Researcher: The target is a MarR family transcriptional regulator from an Omnitrophica bacterium, possibly just one domain: MINKTNGPSRPSRKDFYFNAIKGRPSAEVFHGIFCVYSLLEKRMDEFFRPHNLTPVKFNALMLIKFMGQGEGISQNDLGYHMIVTPSNITRLVDRMTKDGYISRVPAAHDRRVNLIHITPAGEEIIRTVFFGFSEMIQQSVYLLERQEVEQLSGLLMKWFFKLEAVMEGSAATASKDSK

The starting design is a 94-residue minibinder: DRRRRYRRIQRRFSRRLTKKAKKILKRFSKKGFGPFFSKPLPRVFFFSKKGYNPVLLFFLFAFALFDLYYFSKKSGKGGLTREELKEAQQELLD

The two are predicted to dock like this:
Amino acid sequence: MINKTNGPSRPSRKDFYFNAIKGRPSAEVFHGIFCVYSLLEKRMDEFFRPHNLTPVKFNALMLIKFMGQGEGISQNDLGYHMIVTPSNITRLVDRMTKDGYISRVPAAHDRRVNLIHITPAGEEIIRTVFFGFSEMIQQSVYLLERQEVEQLSGLLMKWFFKLEAVMEGSAATASKDSK
Amino acid sequence: DRRRRYRRIQRRFSRRLTKKAKKILKRFSKKGFGPFFSKPLPRVFFFSKKGYNPVLLFFLFAFALFDLYYFSKKSGKGGLTREELKEAQQELLD
């Protein structure tokens, strides 16, 4: 008896999946974003590895640099402002302190609170990696044609605004001044 | 109250960063990139009332500089050099 699974070579898992959602634009958009992001995440991991960084460490370091100017930023506030909060923010901060990229100092107003500052070594590693990282991301985006990038950017910005409005409600922002 | 304080810090930082980025972009606009400069940046990245992630805002401006670099090579007007782009990004970081 011929096994019906022994027909022509099977399509790859990617081919089968994309064929299953073909012509269903909401499914194509939703799943397409995750697929593209997964590949970009792998490229980011590969970029940061020789620099003894991870995307999470770099994101945290940039937040500390920009939000910790002056008085510094607390560990809780760092976690609050990260888009994807690590499962153990304390361990992340401890590792970055050990790396020499950040330091902790007691707050002037409450010495029981430690505020996180970027160090000169942290500033230097940002300067070392930022151009190459930006270039890698730009090269990844411009695998698309210029017109395609412009169209996608417009749609992503429109979509972002609509999701943000849904999540926040609009009543608190009515008729506010432009200043 | 810590959230209110950090939102003030976010707004102040976002305004300073935006002002610096506009100054840098205007400088390169004088080098013949006027059409690119004349398009307004998306308001979502400048609207400080919403408490946007400042890292995202910084990357917006850094990528705007790369867009200027990329398109300058296609315009044929003696484009922005890679070194000028790197220096502009370092200035934005400072």

How does it sit?

Modeller: Binder helix 4 lies along a largely hydrophobic surface that includes target M62, F66, F130 and S134. Helix 5 covers target R127 and F131, helix 1 reaches M67 and D77, and helix 3 meets F160. All structures and binding outcomes here are computational estimates, not measurements.

Researcher: The first round is F58Q/L93E. Binder F58 rests against target M62, F66 and F130, and L93 against K65, I126 and F130.

Modeller: The pair is predicted to weaken binding, and no reliable pose emerges. Polar groups probably suit this greasy patch poorly, though either substitution could be responsible.

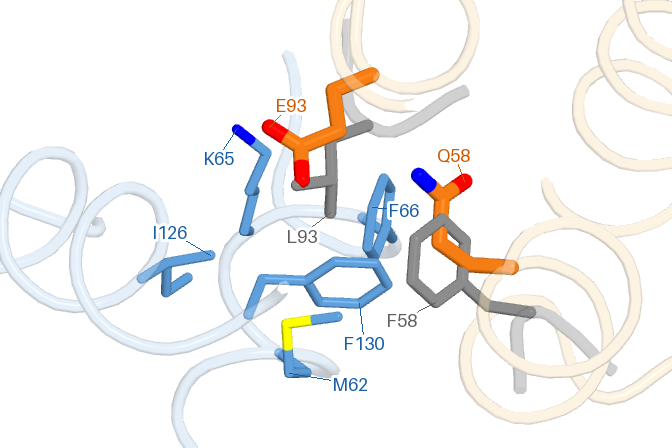
F58Q/L93E near target M62, K65, F66, I126 and F130, with old side chains gray, new ones orange and target residues blue. Dashes in these pictures mark polar contacts in a single prediction; only those that persist from model to model count as bonds in the text.

Researcher: What about I9R/F66W? Binder I9 grazes target M67, while binder F66 contacts F131, S134, E135 and Q138.

Modeller: Predicted affinity is higher, making this the running best. R9 hydrogen-bonds to the target's Q69 backbone. W66 keeps the old contacts and adds a hydrogen bond to S134, which its ring NH allows. Either could help.

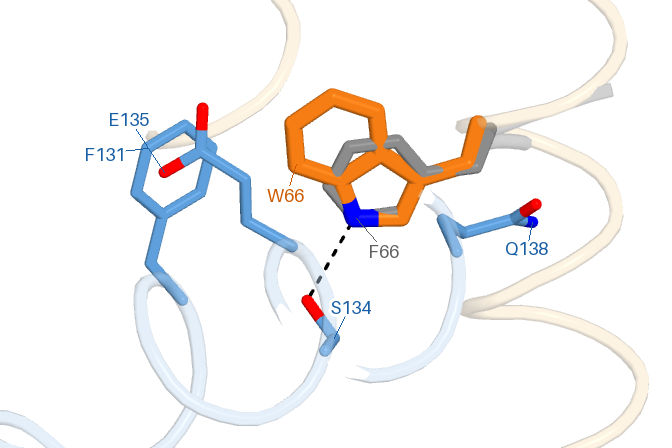
F66W among target F131, S134, E135 and Q138.

Researcher: And Y6A/Y70V? Binder Y6 now only brushes target M67, I73, D77 and H81, and Y70 brushes Q138 and Q139.

Modeller: The prediction hardly moves, so neither is kept. A6 has no stable contact and V70 skims target Q138. Both tyrosines apparently contribute little here.

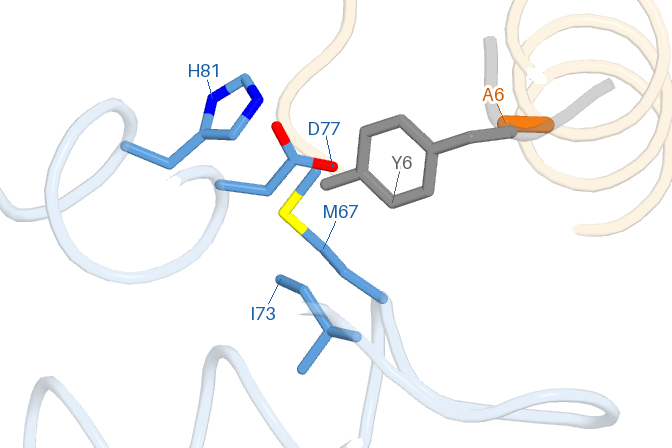
Y6A beside target M67, I73, D77 and H81.

Researcher: Next is Q10D/A62P/K86H. Binder Q10 hydrogen-bonds to the target's M67 backbone, A62 touches F130, and K86 lies against F131.

Modeller: The modelled interaction gets much weaker, with no dependable pose. Proline may distort helix 4, and aspartate cannot donate glutamine's hydrogen bond, but the effects are inseparable.

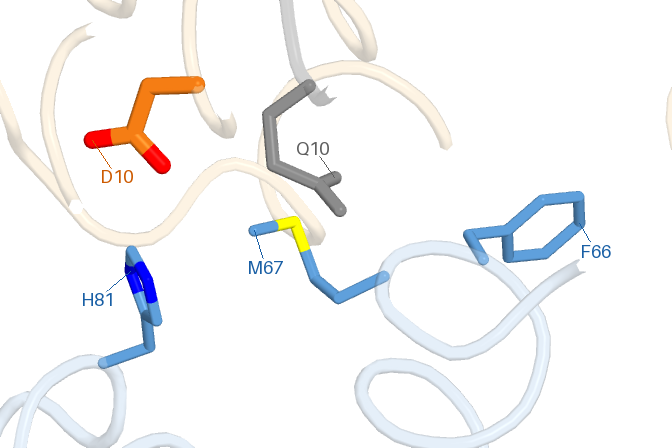
Q10D near target F66, M67 and H81.

Researcher: How does R3L/F13Y fare? Binder R3 forms a salt bridge with target D77, and F13 meets target F66 and Q69.

Modeller: Predicted binding is essentially unchanged, and the running best stays. Y13 keeps both neighbours while L3 loses the bridge, which therefore seems dispensable.

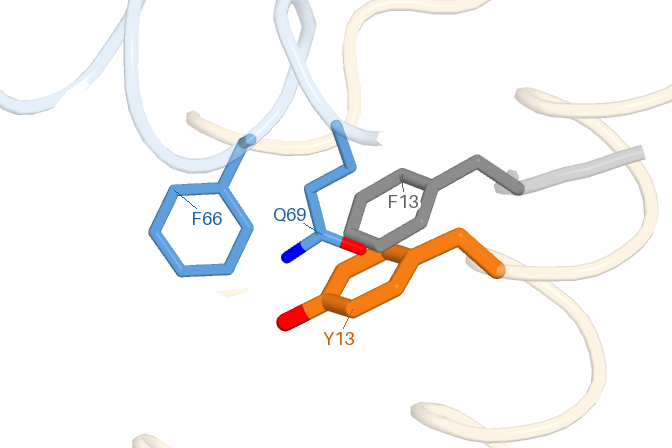
F13Y beside target F66 and Q69.

Researcher: Then K50F/D67Y/K86W. Binder K50 leans on target Y80, D67 hydrogen-bonds to Y142, and K86 contacts F131.

Modeller: This comes out far behind in the prediction and has no trustworthy pose. Replacing charged residues with bulky rings may crowd the interface or remove useful polar contacts.

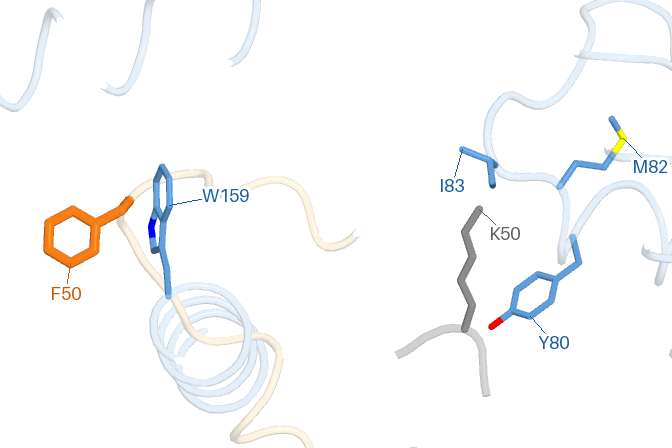
K50F overlaid on the earlier design's pose, near target Y80, M82, I83 and W159.

Researcher: What of Y6A/R43K/P54F? Binder Y6 has its light contacts, R43 has no lasting partner, and P54 sits against target F66 and M67.

Modeller: Predicted affinity is lower. F54 adds target L63, A6 meets Y80, and K43 stays unengaged, but binder R9 and Q10 lose their hydrogen bonds to the target backbone. Since Y6A was tolerated earlier, I suspect the larger ring at 54 displaces helix 1.

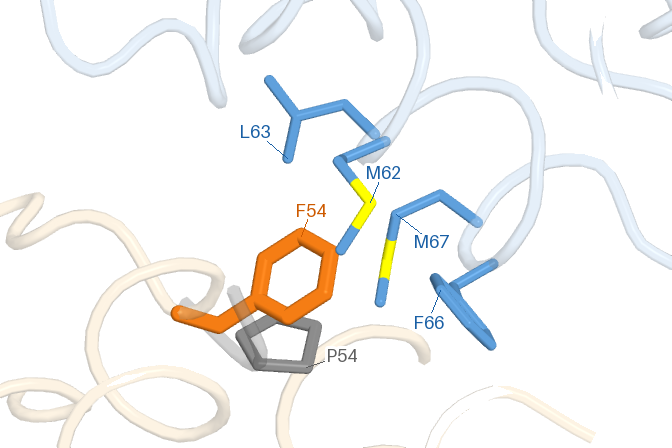
P54F among target M62, L63, F66 and M67.

Researcher: Consider D67V/K86F, again replacing the binder's partners for target Y142 and F131.

Modeller: It is predicted to diminish binding sharply. The pose shifts and V67 only grazes target Y142, although F86 still meets F131. Losing aspartate's hydrogen bond is a plausible cause, but both rounds replacing D67 also put a ring at 86.

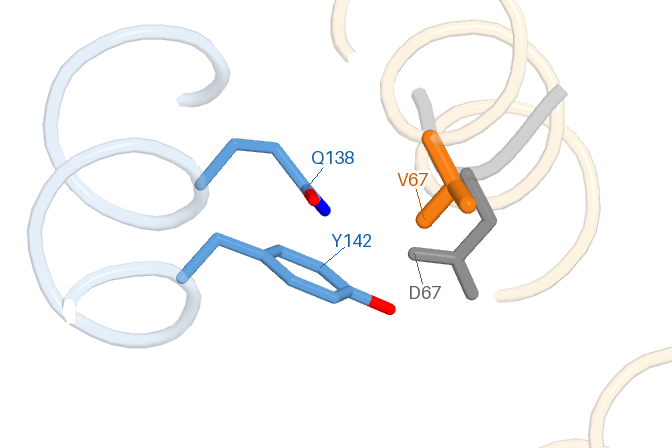
D67V beside target Q138 and Y142.

Researcher: Now F36W/W66Q. Binder F36 has no regular contact, while W66 spans target F131, S134, E135 and Q138.

Modeller: The modelled interaction gets weaker. W36 reaches target R146, and Q66 still hydrogen-bonds to S134 but loses F131. That suggests the ring's packing matters beyond the hydrogen bond.

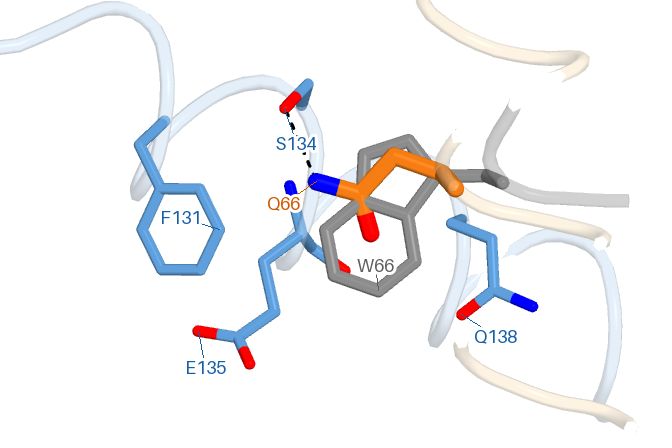
W66Q among target F131, S134, E135 and Q138.

Researcher: And S48R/Q90E? Binder S48 skims target E164, and Q90 hydrogen-bonds to R127.

Modeller: They come out level in the prediction and are not retained. R48 gains a salt bridge to target E164, while E90 touches R127 without the hydrogen bonds. These changes may cancel, or both may be minor.

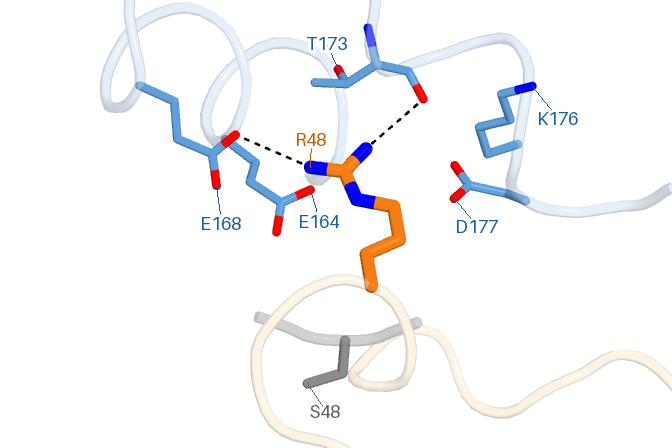
S48R with the old binder overlaid on the new pose, near target E164, E168, T173, K176 and D177.

Researcher: What happens with R2Y/V55Y? Binder R2 pairs with target D110, and V55 nestles against M62, L63 and F66.

Modeller: This is predicted to strengthen binding and becomes the running best. Y2 lies against target L115. Y55 contacts M62, L63 and M67 and hydrogen-bonds to N59, so tyrosine plausibly suits a hydrophobic site with a polar rim. Binder R5 also gains a salt bridge to target E71, and the credit cannot be divided.

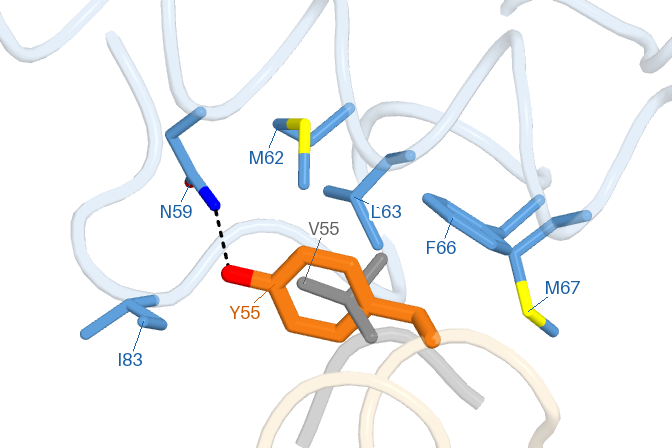
V55Y among target N59, M62, L63, F66, M67 and I83.

Researcher: Take F63Q/K86S. Binder F63 presses against target S134, I137 and Q138, and K86 against F131.

Modeller: That variant comes out behind in the prediction. S86 still touches target F131, but Q63 hardly reaches its neighbours. Lost hydrophobic packing is a likely cause, although helix 1 also sheds contacts.

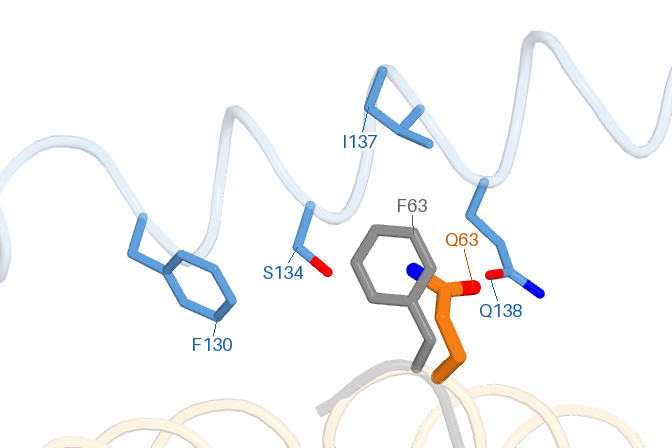
F63Q near target F130, S134, I137 and Q138.

Researcher: How about F58W/R82F? Binder F58 sits among target M62, F66 and F130, while R82 touches F131 and forms a salt bridge with E135.

Modeller: Together they are predicted to weaken binding. Both rings keep the packing partners, but the E135 bridge disappears, as does binder Y55's hydrogen bond to target N59. Crowding by tryptophan or the missing charge could explain it.

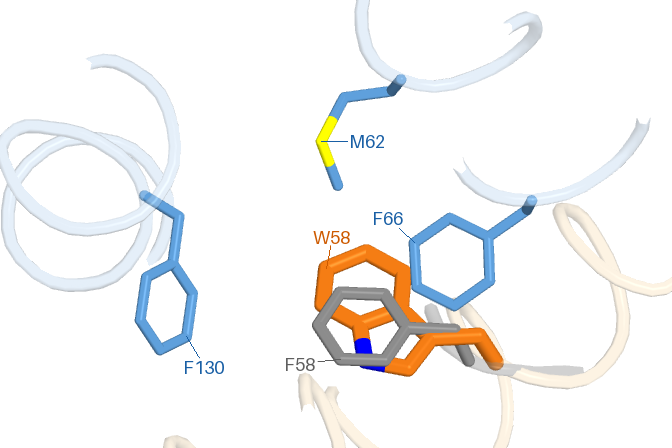
F58W among target M62, F66 and F130.

Researcher: Next comes Y6F/Y70R/K74E. Binder Y6 loosely borders target M67, I73 and D77, Y70 now contacts Q138, and K74 has no consistent partner.

Modeller: These are predicted to boost binding, giving a new running best. F6 settles against target M67, I73 and D77, R70 lies on Y142, and E74 forms a salt bridge with R146. Snugger packing and complementary charge may both contribute.

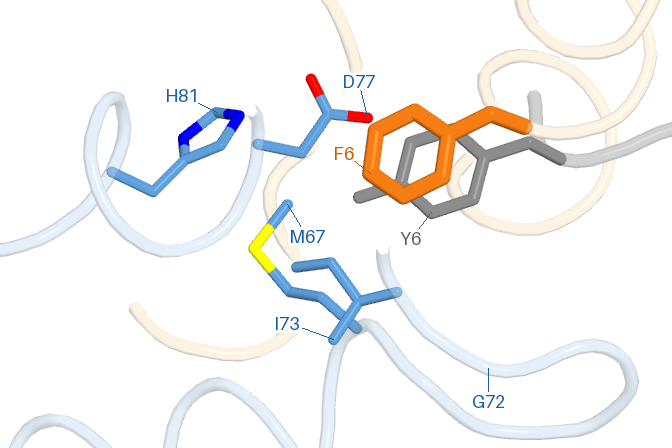
Y6F beside target M67, G72, I73, D77 and H81.

Researcher: And P35K/Q89I? Binder P35 makes no persistent contact, while Q89 touches target F130 and hydrogen-bonds to S134.

Modeller: Predicted affinity is about the same, so the running best stands. K35 remains unengaged, and I89 contacts target F130 and F131, perhaps trading the hydrogen bond for comparable packing.

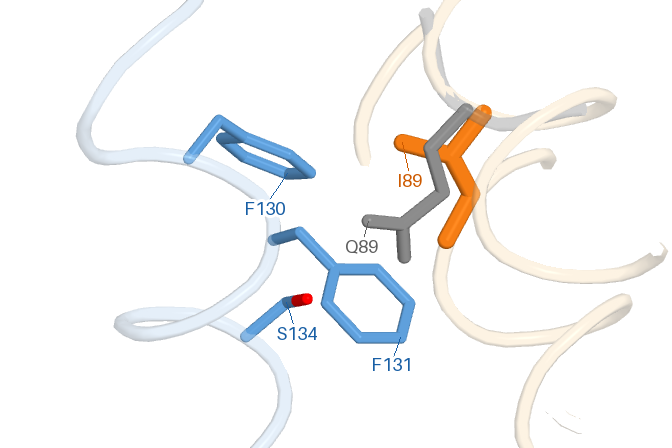
Q89I near target F130, F131 and S134.

Researcher: What about W66L/Q90L? Binder W66 covers target F131, S134, E135 and Q138, and Q90 hydrogen-bonds to the R127 backbone.

Modeller: The modelled interaction gets weaker. L66 keeps target S134 and Q138 but loses F131 and E135, while L90 touches R127 without a hydrogen bond. Because Q90E was tolerated earlier, the smaller residue at 66 is the likelier cause.

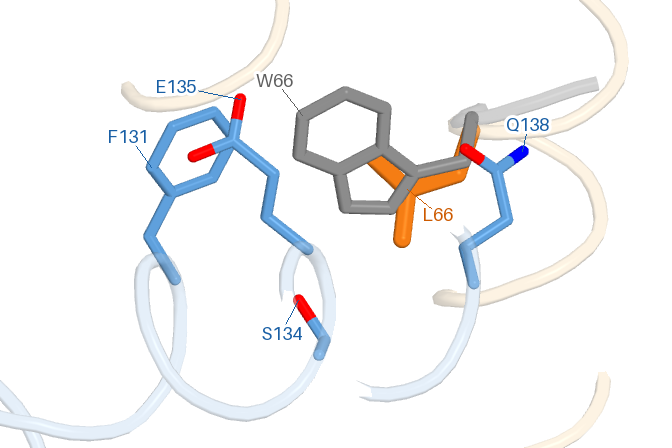
W66L among target F131, S134, E135 and Q138.

Researcher: Which design is best overall?

Modeller: The one carrying R2Y/Y6F/I9R/V55Y/F66W/Y70R/K74E, which is predicted to bind far more strongly than the start, with a confidently modelled interface: DYRRRFRRRQRRFSRRLTKKAKKILKRFSKKGFGPFFSKPLPRVFFFSKKGYNPYLLFFLFAFALWDLYRFSKESGKGGLTREELKEAQQELLD

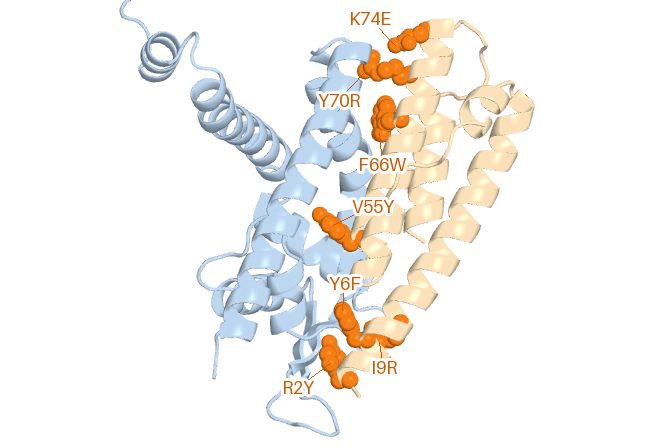
The final complex, with the target pale blue, the binder pale orange and side chains that differ from the start as orange spheres.

Researcher: So what does this target want from a binder?

Modeller: The predictions favor an aromatic face on binder helix 4: F58 against target M62, F66 and F130, F63 against I137, Y55 reaching N59, and W66 spanning F131 to Q138. Around it, they favor polar partners: binder R9 for the target's Q69 backbone, D67 for Y142, R82 for E135 and E74 for R146. Binder Y2, F6 and R70 add packing against target L115, I73 and Y142, respectively.

Binder positions 3, 13, 35, 48 and 89 look more tolerant. The predictions argue against polar residues at 58, 63 and 93, smaller ones at 66, extra bulk at 54 or 58, proline at 62, and replacing D67 or K86. Because substitutions always came in groups, each of these preferences remains an inference.